# Minibinder variants against Brevundimonas GDP-mannose 4,6-dehydratase

Target sequence: MITGSTGFVGRRLSRRLRDALPAGSRLVAAGHSGAPNQQGLSEIQIDLEDGASVAAAVAEVRPDLVIHLAARASVGQAIRTAGTTWAVNFGGSLALARAMATHTPDATLLYASSSEVYGGAFGDFPVSEDTVPEPLTAYARSKLAAEMMFADVLDSCKLIVARPSNQGGAGQDPRFVLPSFAEQIRAGAAEIHVGNLSAKRDFLHVDDAIDAYMSLIAAAPTLPERSVFNIASGIPRVISDLLDRLLELSGSQASVVVDPARLRPLDIPMACVDARRLSETTGWRPTRTLDQMLRDVLADAAVASA

Starting binder: DFEDALENLEDVDSEYQDYVDRRYYRGDDDDDDDDDARRHRRRYFRNLRKAIRDVLKADDDLQAYEQIAEFFDSRRRR

Backbone model:
Amino acid sequence: MITGSTGFVGRRLSRRLRDALPAGSRLVAAGHSGAPNQQGLSEIQIDLEDGASVAAAVAEVRPDLVIHLAARASVGQAIRTAGTTWAVNFGGSLALARAMATHTPDATLLYASSSEVYGGAFGDFPVSEDTVPEPLTAYARSKLAAEMMFADVLDSCKLIVARPSNQGGAGQDPRFVLPSFAEQIRAGAAEIHVGNLSAKRDFLHVDDAIDAYMSLIAAAPTLPERSVFNIASGIPRVISDLLDRLLELSGSQASVVVDPARLRPLDIPMACVDARRLSETTGWRPTRTLDQMLRDVLADAAVASA
Amino acid sequence: DFEDALENLEDVDSEYQDYVDRRYYRGDDDDDDDDDARRHRRRYFRNLRKAIRDVLKADDDLQAYEQIAEFFDSRRRR
């Protein structure tokens, strides 16, 4: 069962699993009400803000493996009367954990956390999973709290925590940095409005991230009861270099203008994570190039949310 | 109750955000060493673990209420 199955990662992972799972396997896309069809998959409706819907779905499906990708940024709280980043990301995860502990105590949970949990622990070198987290945002703290809560609630379930870095590819939400640049370029903008260009970030092609999730799923029977994996390229990229390459690949003659409203008072100079644990455990390695990722971001329009 | 436990969790989060803002805006006090950061992290994780346990306890009490209500509702239908 996959939560967040209509999202950027979830729809790709669902398709990959459909094609790779053995005959007789059941793949269930757990999506929000009114979401588009999940490549002809079996579907069940869940709302992570409605714990009864989560419990009913787990009880009906009785999954051997749950892949929990669904999360909300702080913008999502404006849709709910009392919802916050904490209520959605922590409360929804708690409902899932309780349902699994009740109905599927022998199942495995693969939880998509975030490398943002490291926060203030980022420095001059890529951080490992042994690094003590220093989350700097409510989003990052809500994800870390969910990690801790899953470890406490899931007595007999196996827990695999994935901490992915930034990902790029076709159909990514234009609020993210790379698709924001690509959207302005595709619109034929004379000026590309940007924030902090000197920042260094780790970017992984989305299909390399899907390969990483597939590798963890394949390894799950042999993994410890609790494990944590970074999913990353391990290569810091300067944001200005990424923008320059996007302009070059597109043939755009746009100028670059720093927008003060896009600047943040706090911005980590370099955020990069070490993915050696994943590679050593599963044999996973990224195989797509930076140019391949940037071309995919430029070529594809964002999929309309529904 | 469950909402009070969630609000306390959000308060623990807000207190740590205030520390983050002071530390990373620089020049608030000049007490910007590694020992200070470690003390604030230890306090945050202790308070967060407690807030999580309080939410788990309140959630268990809510689920018990729903089970009791469902039992009595099914008896009225007989």

All structures and effects on binding described here were computationally predicted, not measured.

## D to L at position 60

Grafting D to L at position 60 onto the starting binder, the initial reference, loosened its predicted grip. In a binder loop, D60 had formed a salt bridge with target R98. Leucine cannot pair with that charge, and the variant could not be placed reliably on the target. The change was dropped.

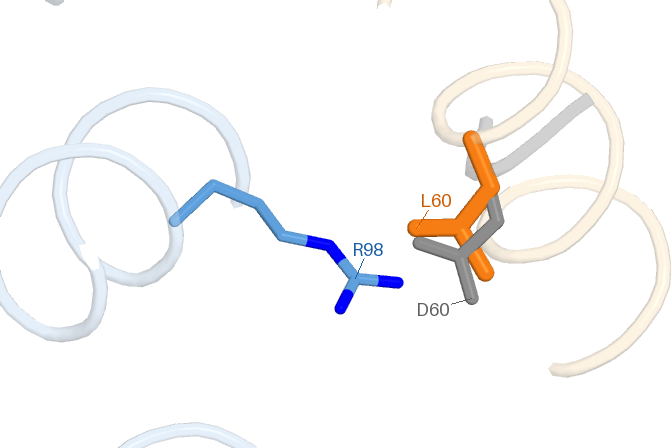
D to L at position 60 beside target R98, with the old side chain in gray, the new one in orange and target residues in blue. Only one of the repeated predictions is pictured each time, with dashes for its possible hydrogen bonds; the description keeps to bonds found in a majority of the models.

## Q to E at position 63

With Q to E at position 63, the binder was predicted to bind worse, so the reference stood. Both side chains only grazed target R98 from the loop. The added negative charge made no salt bridge, and the contacts did not explain the decline.

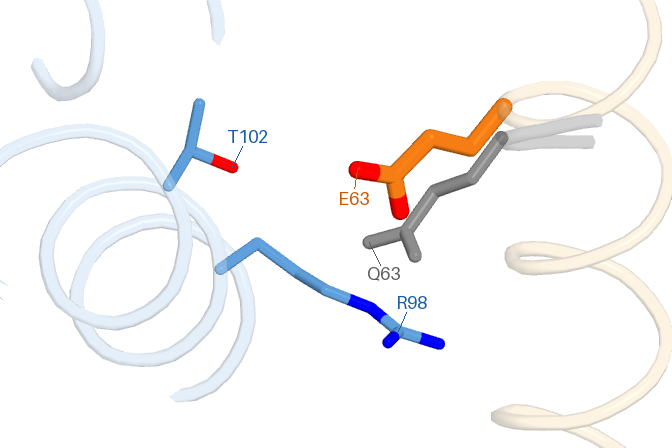
Q to E at position 63 with target R98 and T102, the old binder overlaid on the new pose.

## D to G at position 61

Versus the reference, the variant with D to G at position 61 was predicted to be a far stronger binder, and it became the new reference. Loop residue D61 had no lasting target contact, and glycine merely brushed target R98.

Elsewhere, binder Y44, F45 and I68 gained packing against target P135, M148 and W86, respectively. Binder D13 lost its hydrogen bond to target W86, and binder Y16 its packing against target R141. A more flexible, less acidic loop may have let the helices settle better.

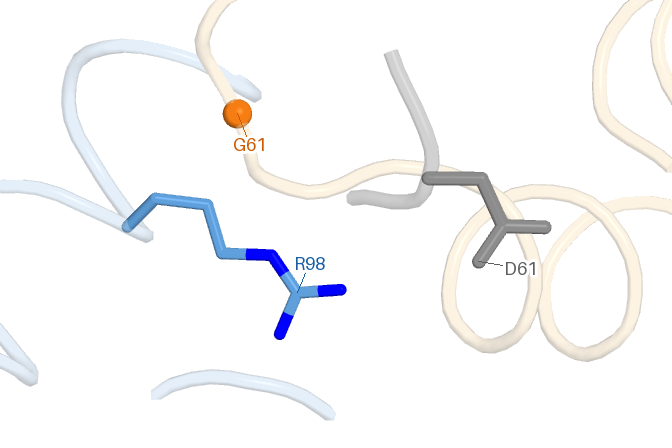
D to G at position 61 with target R98, the old binder overlaid on the new pose.

## D to G at position 60

Changing D to G at position 60 made the binder bind worse in the prediction, and was not kept. In this background neither residue held a steady target contact, leaving no clear explanation. Since leucine had also fared worse, aspartate may have suited the loop's shape or the nearby positive charge.

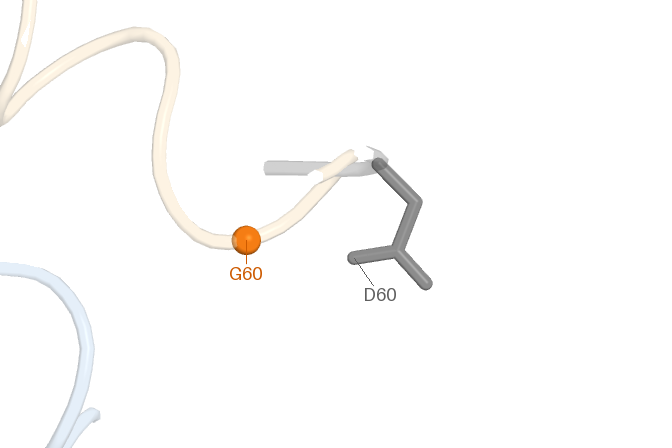
D to G at position 60, the old binder overlaid on the new pose, with no target residue close enough to draw.

## Y to Q at position 65

The variant with Y to Q at position 65 was expected to bind more avidly than the reference, and replaced it. On helix 3, Y65 had packed against target E49. Glutamine kept that contact, added packing against target A87 and G91, and hydrogen-bonded to the backbone of target L48 and G91. Its slim, flexible amide probably reached backbone groups that the rigid ring could not.

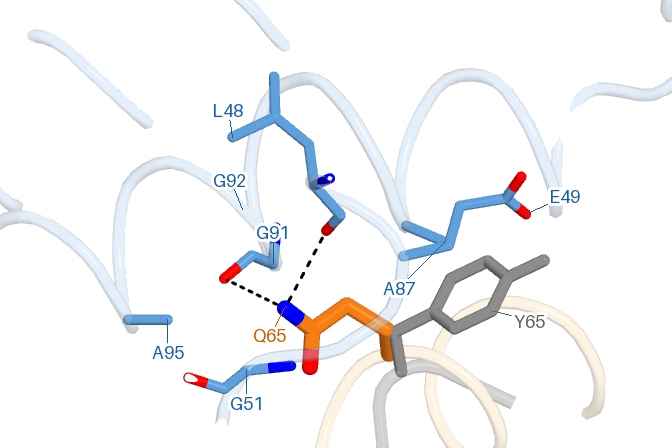
Y to Q at position 65 among target L48, E49, G51, A87, G91, G92 and A95.

## A to G at position 58 and F to L at position 71

Computationally, the binder carrying A to G at position 58 and F to L at position 71 compared favorably with the reference, and both changes were carried forward. In the loop, A58 had made no steady contact, whereas the G58 backbone hydrogen-bonded to target R98. Binder L62 also gained packing against target G51. Position 71, on helix 3, had no persistent target contact with either residue. Glycine may have allowed a useful backbone turn, but neither change was tested alone.

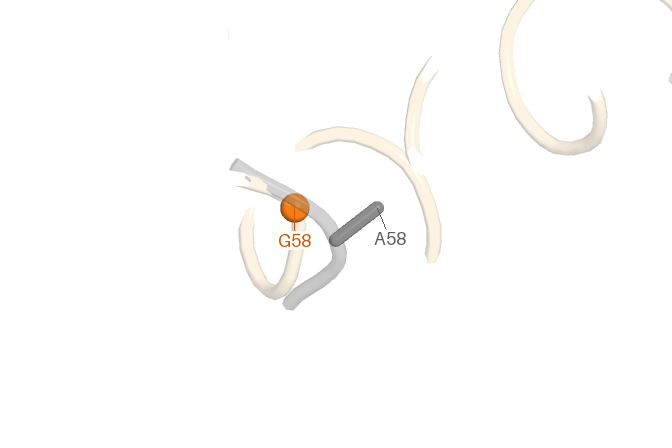
A to G at position 58, with no target residue close enough to draw.

## F to Y at position 45

Introducing F to Y at position 45 left the predicted grip about the same, and the reference was retained. On helix 2, F45 had packed against target V132, P133, L144 and M148. Tyrosine lost the M148 contact but hydrogen-bonded to the P133 backbone. Binder F2 gained contact with target L94, while binder L62 lost target A55. The gains and losses apparently balanced.

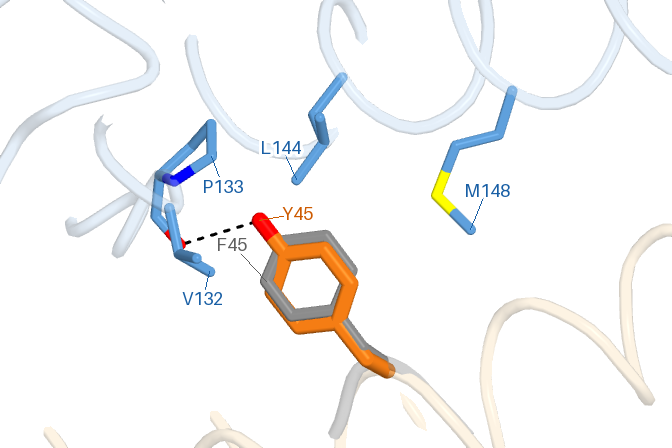
F to Y at position 45 with target V132, P133, L144 and M148.

## R to F at position 49

With R to F at position 49, the binder was predicted to bind far worse, and the change was discarded. R49, on helix 2, had lain against target M148. Phenylalanine made no stable contact, and the binder adopted a different pose. Although aromatic rings often pack well with methionine, a rigid ring may not have fitted here.

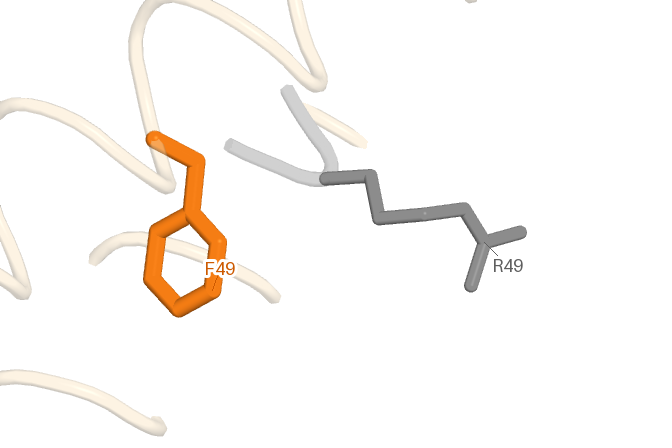
R to F at position 49, the old binder overlaid on the new pose, with no target residue close enough to draw.

## Q to E at position 17 and H to R at position 40

Against the reference, the variant with Q to E at position 17 and H to R at position 40 was the weaker predicted binder, and was set aside. On helix 1, glutamate still packed against target R141 and replaced the glutamine's hydrogen bond with a salt bridge. Position 40, on helix 2, made no steady contact before or after.

Binder R49 gained a salt bridge with target D152, but binder L9 and L62 lost their packing against target W86 and A55, respectively. The new charge pairs may not have offset that loss, and the effects of the two changes could not be separated.

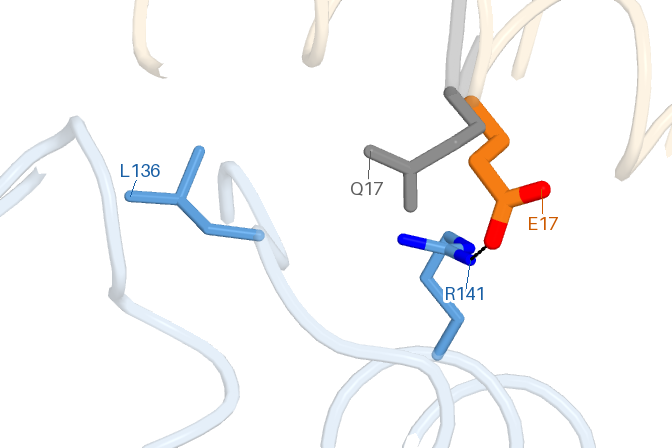
Q to E at position 17 with target L136 and R141.

## Y to R at position 16 and F to V at position 72

Together, Y to R at position 16 and F to V at position 72 worsened predicted binding, so neither was kept. On helix 1, Y16 had only skimmed the target, while arginine hydrogen-bonded to the backbone of target E134 and P135 and packed against R141. On helix 3, valine kept the phenylalanine's contact with target W86 and added A82 and G83.

Binder I68 gained target F90, but binder L9, Y44 and L56 lost packing against target W86, R141 and M149, respectively. Those losses may have outweighed the new contacts, though neither change could be singled out.

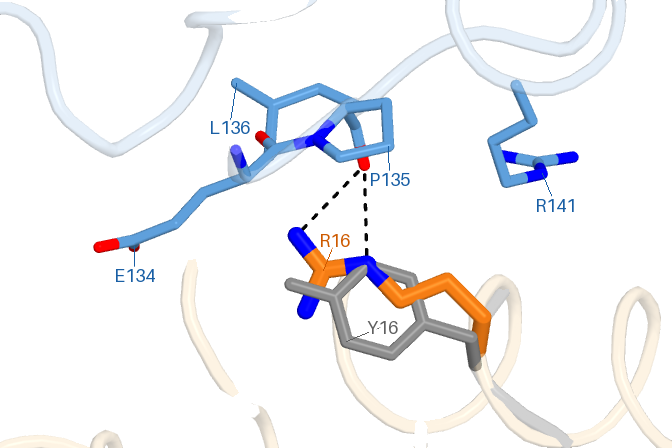
Y to R at position 16 with target E134, P135, L136 and R141.

## F to K at position 72

The variant with F to K at position 72 was expected to bind far less avidly than the reference, and was dropped. F72 had packed against target W86, whereas lysine found no lasting contact and the pose shifted. Binder F2, L6 and E10 gained packing around target L94, F90 and W86, while binder Y24, Y44 and F45 lost it at target L136, P135 and V132. The tryptophan probably favored a hydrophobic neighbor over a charged one.

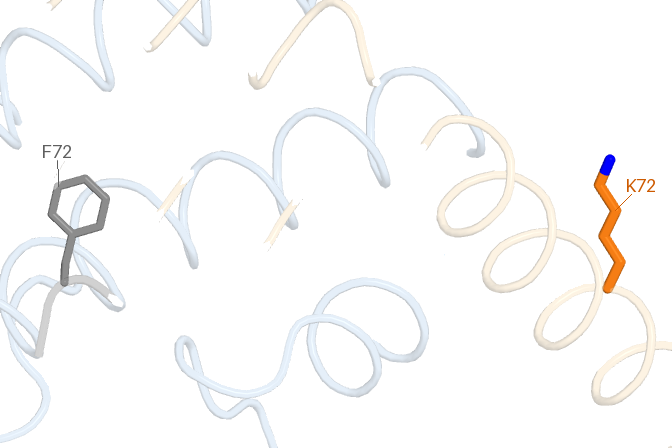
F to K at position 72, the old binder overlaid on the new pose, with no target residue close enough to draw.

## I to L at position 68 and R to Y at position 76

Computationally, the binder carrying I to L at position 68 and R to Y at position 76 bound comparably to the reference, which stayed in place. On helix 3, leucine packed against target W86 and A87 as its isomer had. R76 had grazed target T81 and A82, and tyrosine made no steady contact. Binder L56 and L62 lost packing against target M149 and A55, and binder D60 lost a salt bridge with target R98, all without evident cost.

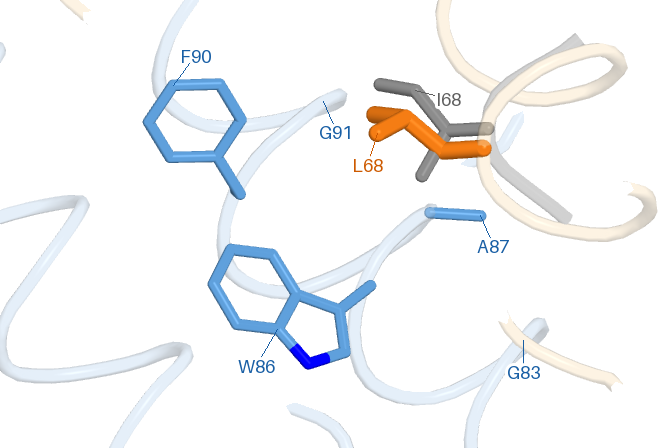
I to L at position 68 with target G83, W86, A87, F90 and G91.

## R to G at position 75

Grafting R to G at position 75 onto the reference left its predicted grip essentially unchanged, and the change was not adopted. Neither residue engaged the target steadily from this spot late in helix 3, which probably explained the tolerance.

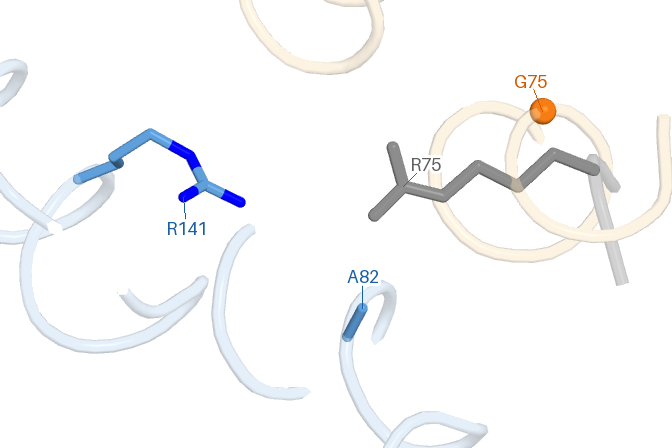
R to G at position 75 with target A82 and R141.

## L to D at position 9 and L to S at position 62

With L to D at position 9 and L to S at position 62, the binder was predicted to bind far worse, and both were discarded. L9, on helix 1, had packed against target W86 and F90, and L62, in the loop, against target G51, A52 and A55. The variant had no reliable pose. Short polar side chains probably suited these nonpolar patches poorly, though each change's share was unknown.

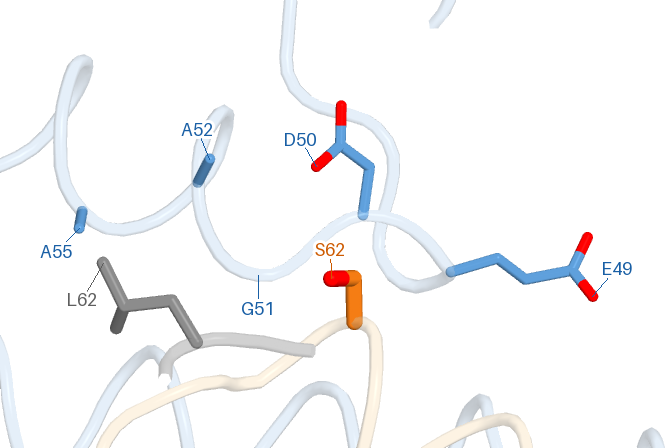
L to S at position 62 with target E49, D50, G51, A52 and A55, the variant overlaid on the earlier design's pose.

## R to N at position 49

Versus the reference, the variant with R to N at position 49 was predicted to bind about equally well, and was not carried forward. Asparagine preserved the packing against target M148, while binder Y16 and D73 gained contacts with target P135 and G83, respectively. The arginine's charge thus seemed dispensable, suggesting that phenylalanine's problem had been its shape or hydrophobicity.

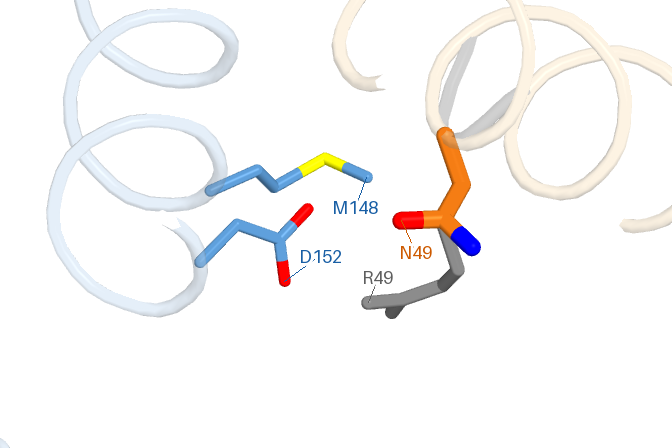
R to N at position 49 with target M148 and D152.

## The final design and the target's preferences

The best design combined A to G at position 58, D to G at position 61, Y to Q at position 65 and F to L at position 71. It had a confidently modelled interface and was predicted to bind far better than the starting binder.

Final binder: DFEDALENLEDVDSEYQDYVDRRYYRGDDDDDDDDDARRHRRRYFRNLRKAIRDVLKGDDGLQAQEQIAELFDSRRRR

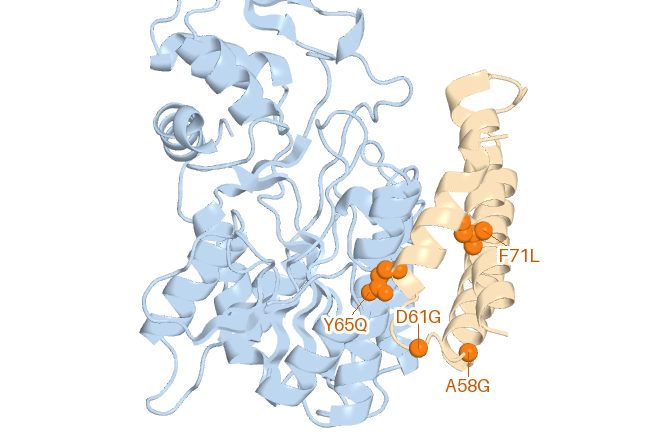
The whole final complex, with the target in pale blue, the binder in pale orange and side chains that differ from the start as orange spheres.

The predictions favored hydrophobic side chains at binder positions 9, 68 and 72 around target W86, and at 62 against target G51, A52 and A55. An aromatic residue, F or Y, suited position 45 by target P133 and L144. Binder L48, I52 and L56 covered the patch around target M148 and M149, and V20, Y24 and Y25 the area of target L136, P265 and L266, though these positions were never varied.

Among polar contacts, the predictions favored Q65 for reaching the target backbone. The final model also paired binder D13 and Q17 with target R141, binder R41 with target E134, and binder R53 with target D152. Near target R98, the preferred loop had glycine at 61, aspartate at 60 and possibly glycine at 58.

The predictions argued against phenylalanine at 49, lysine at 72, glutamate at 63, and making 9 and 62 polar together. Extra hydrogen bonds or salt bridges brought no predicted gain when packing was lost elsewhere.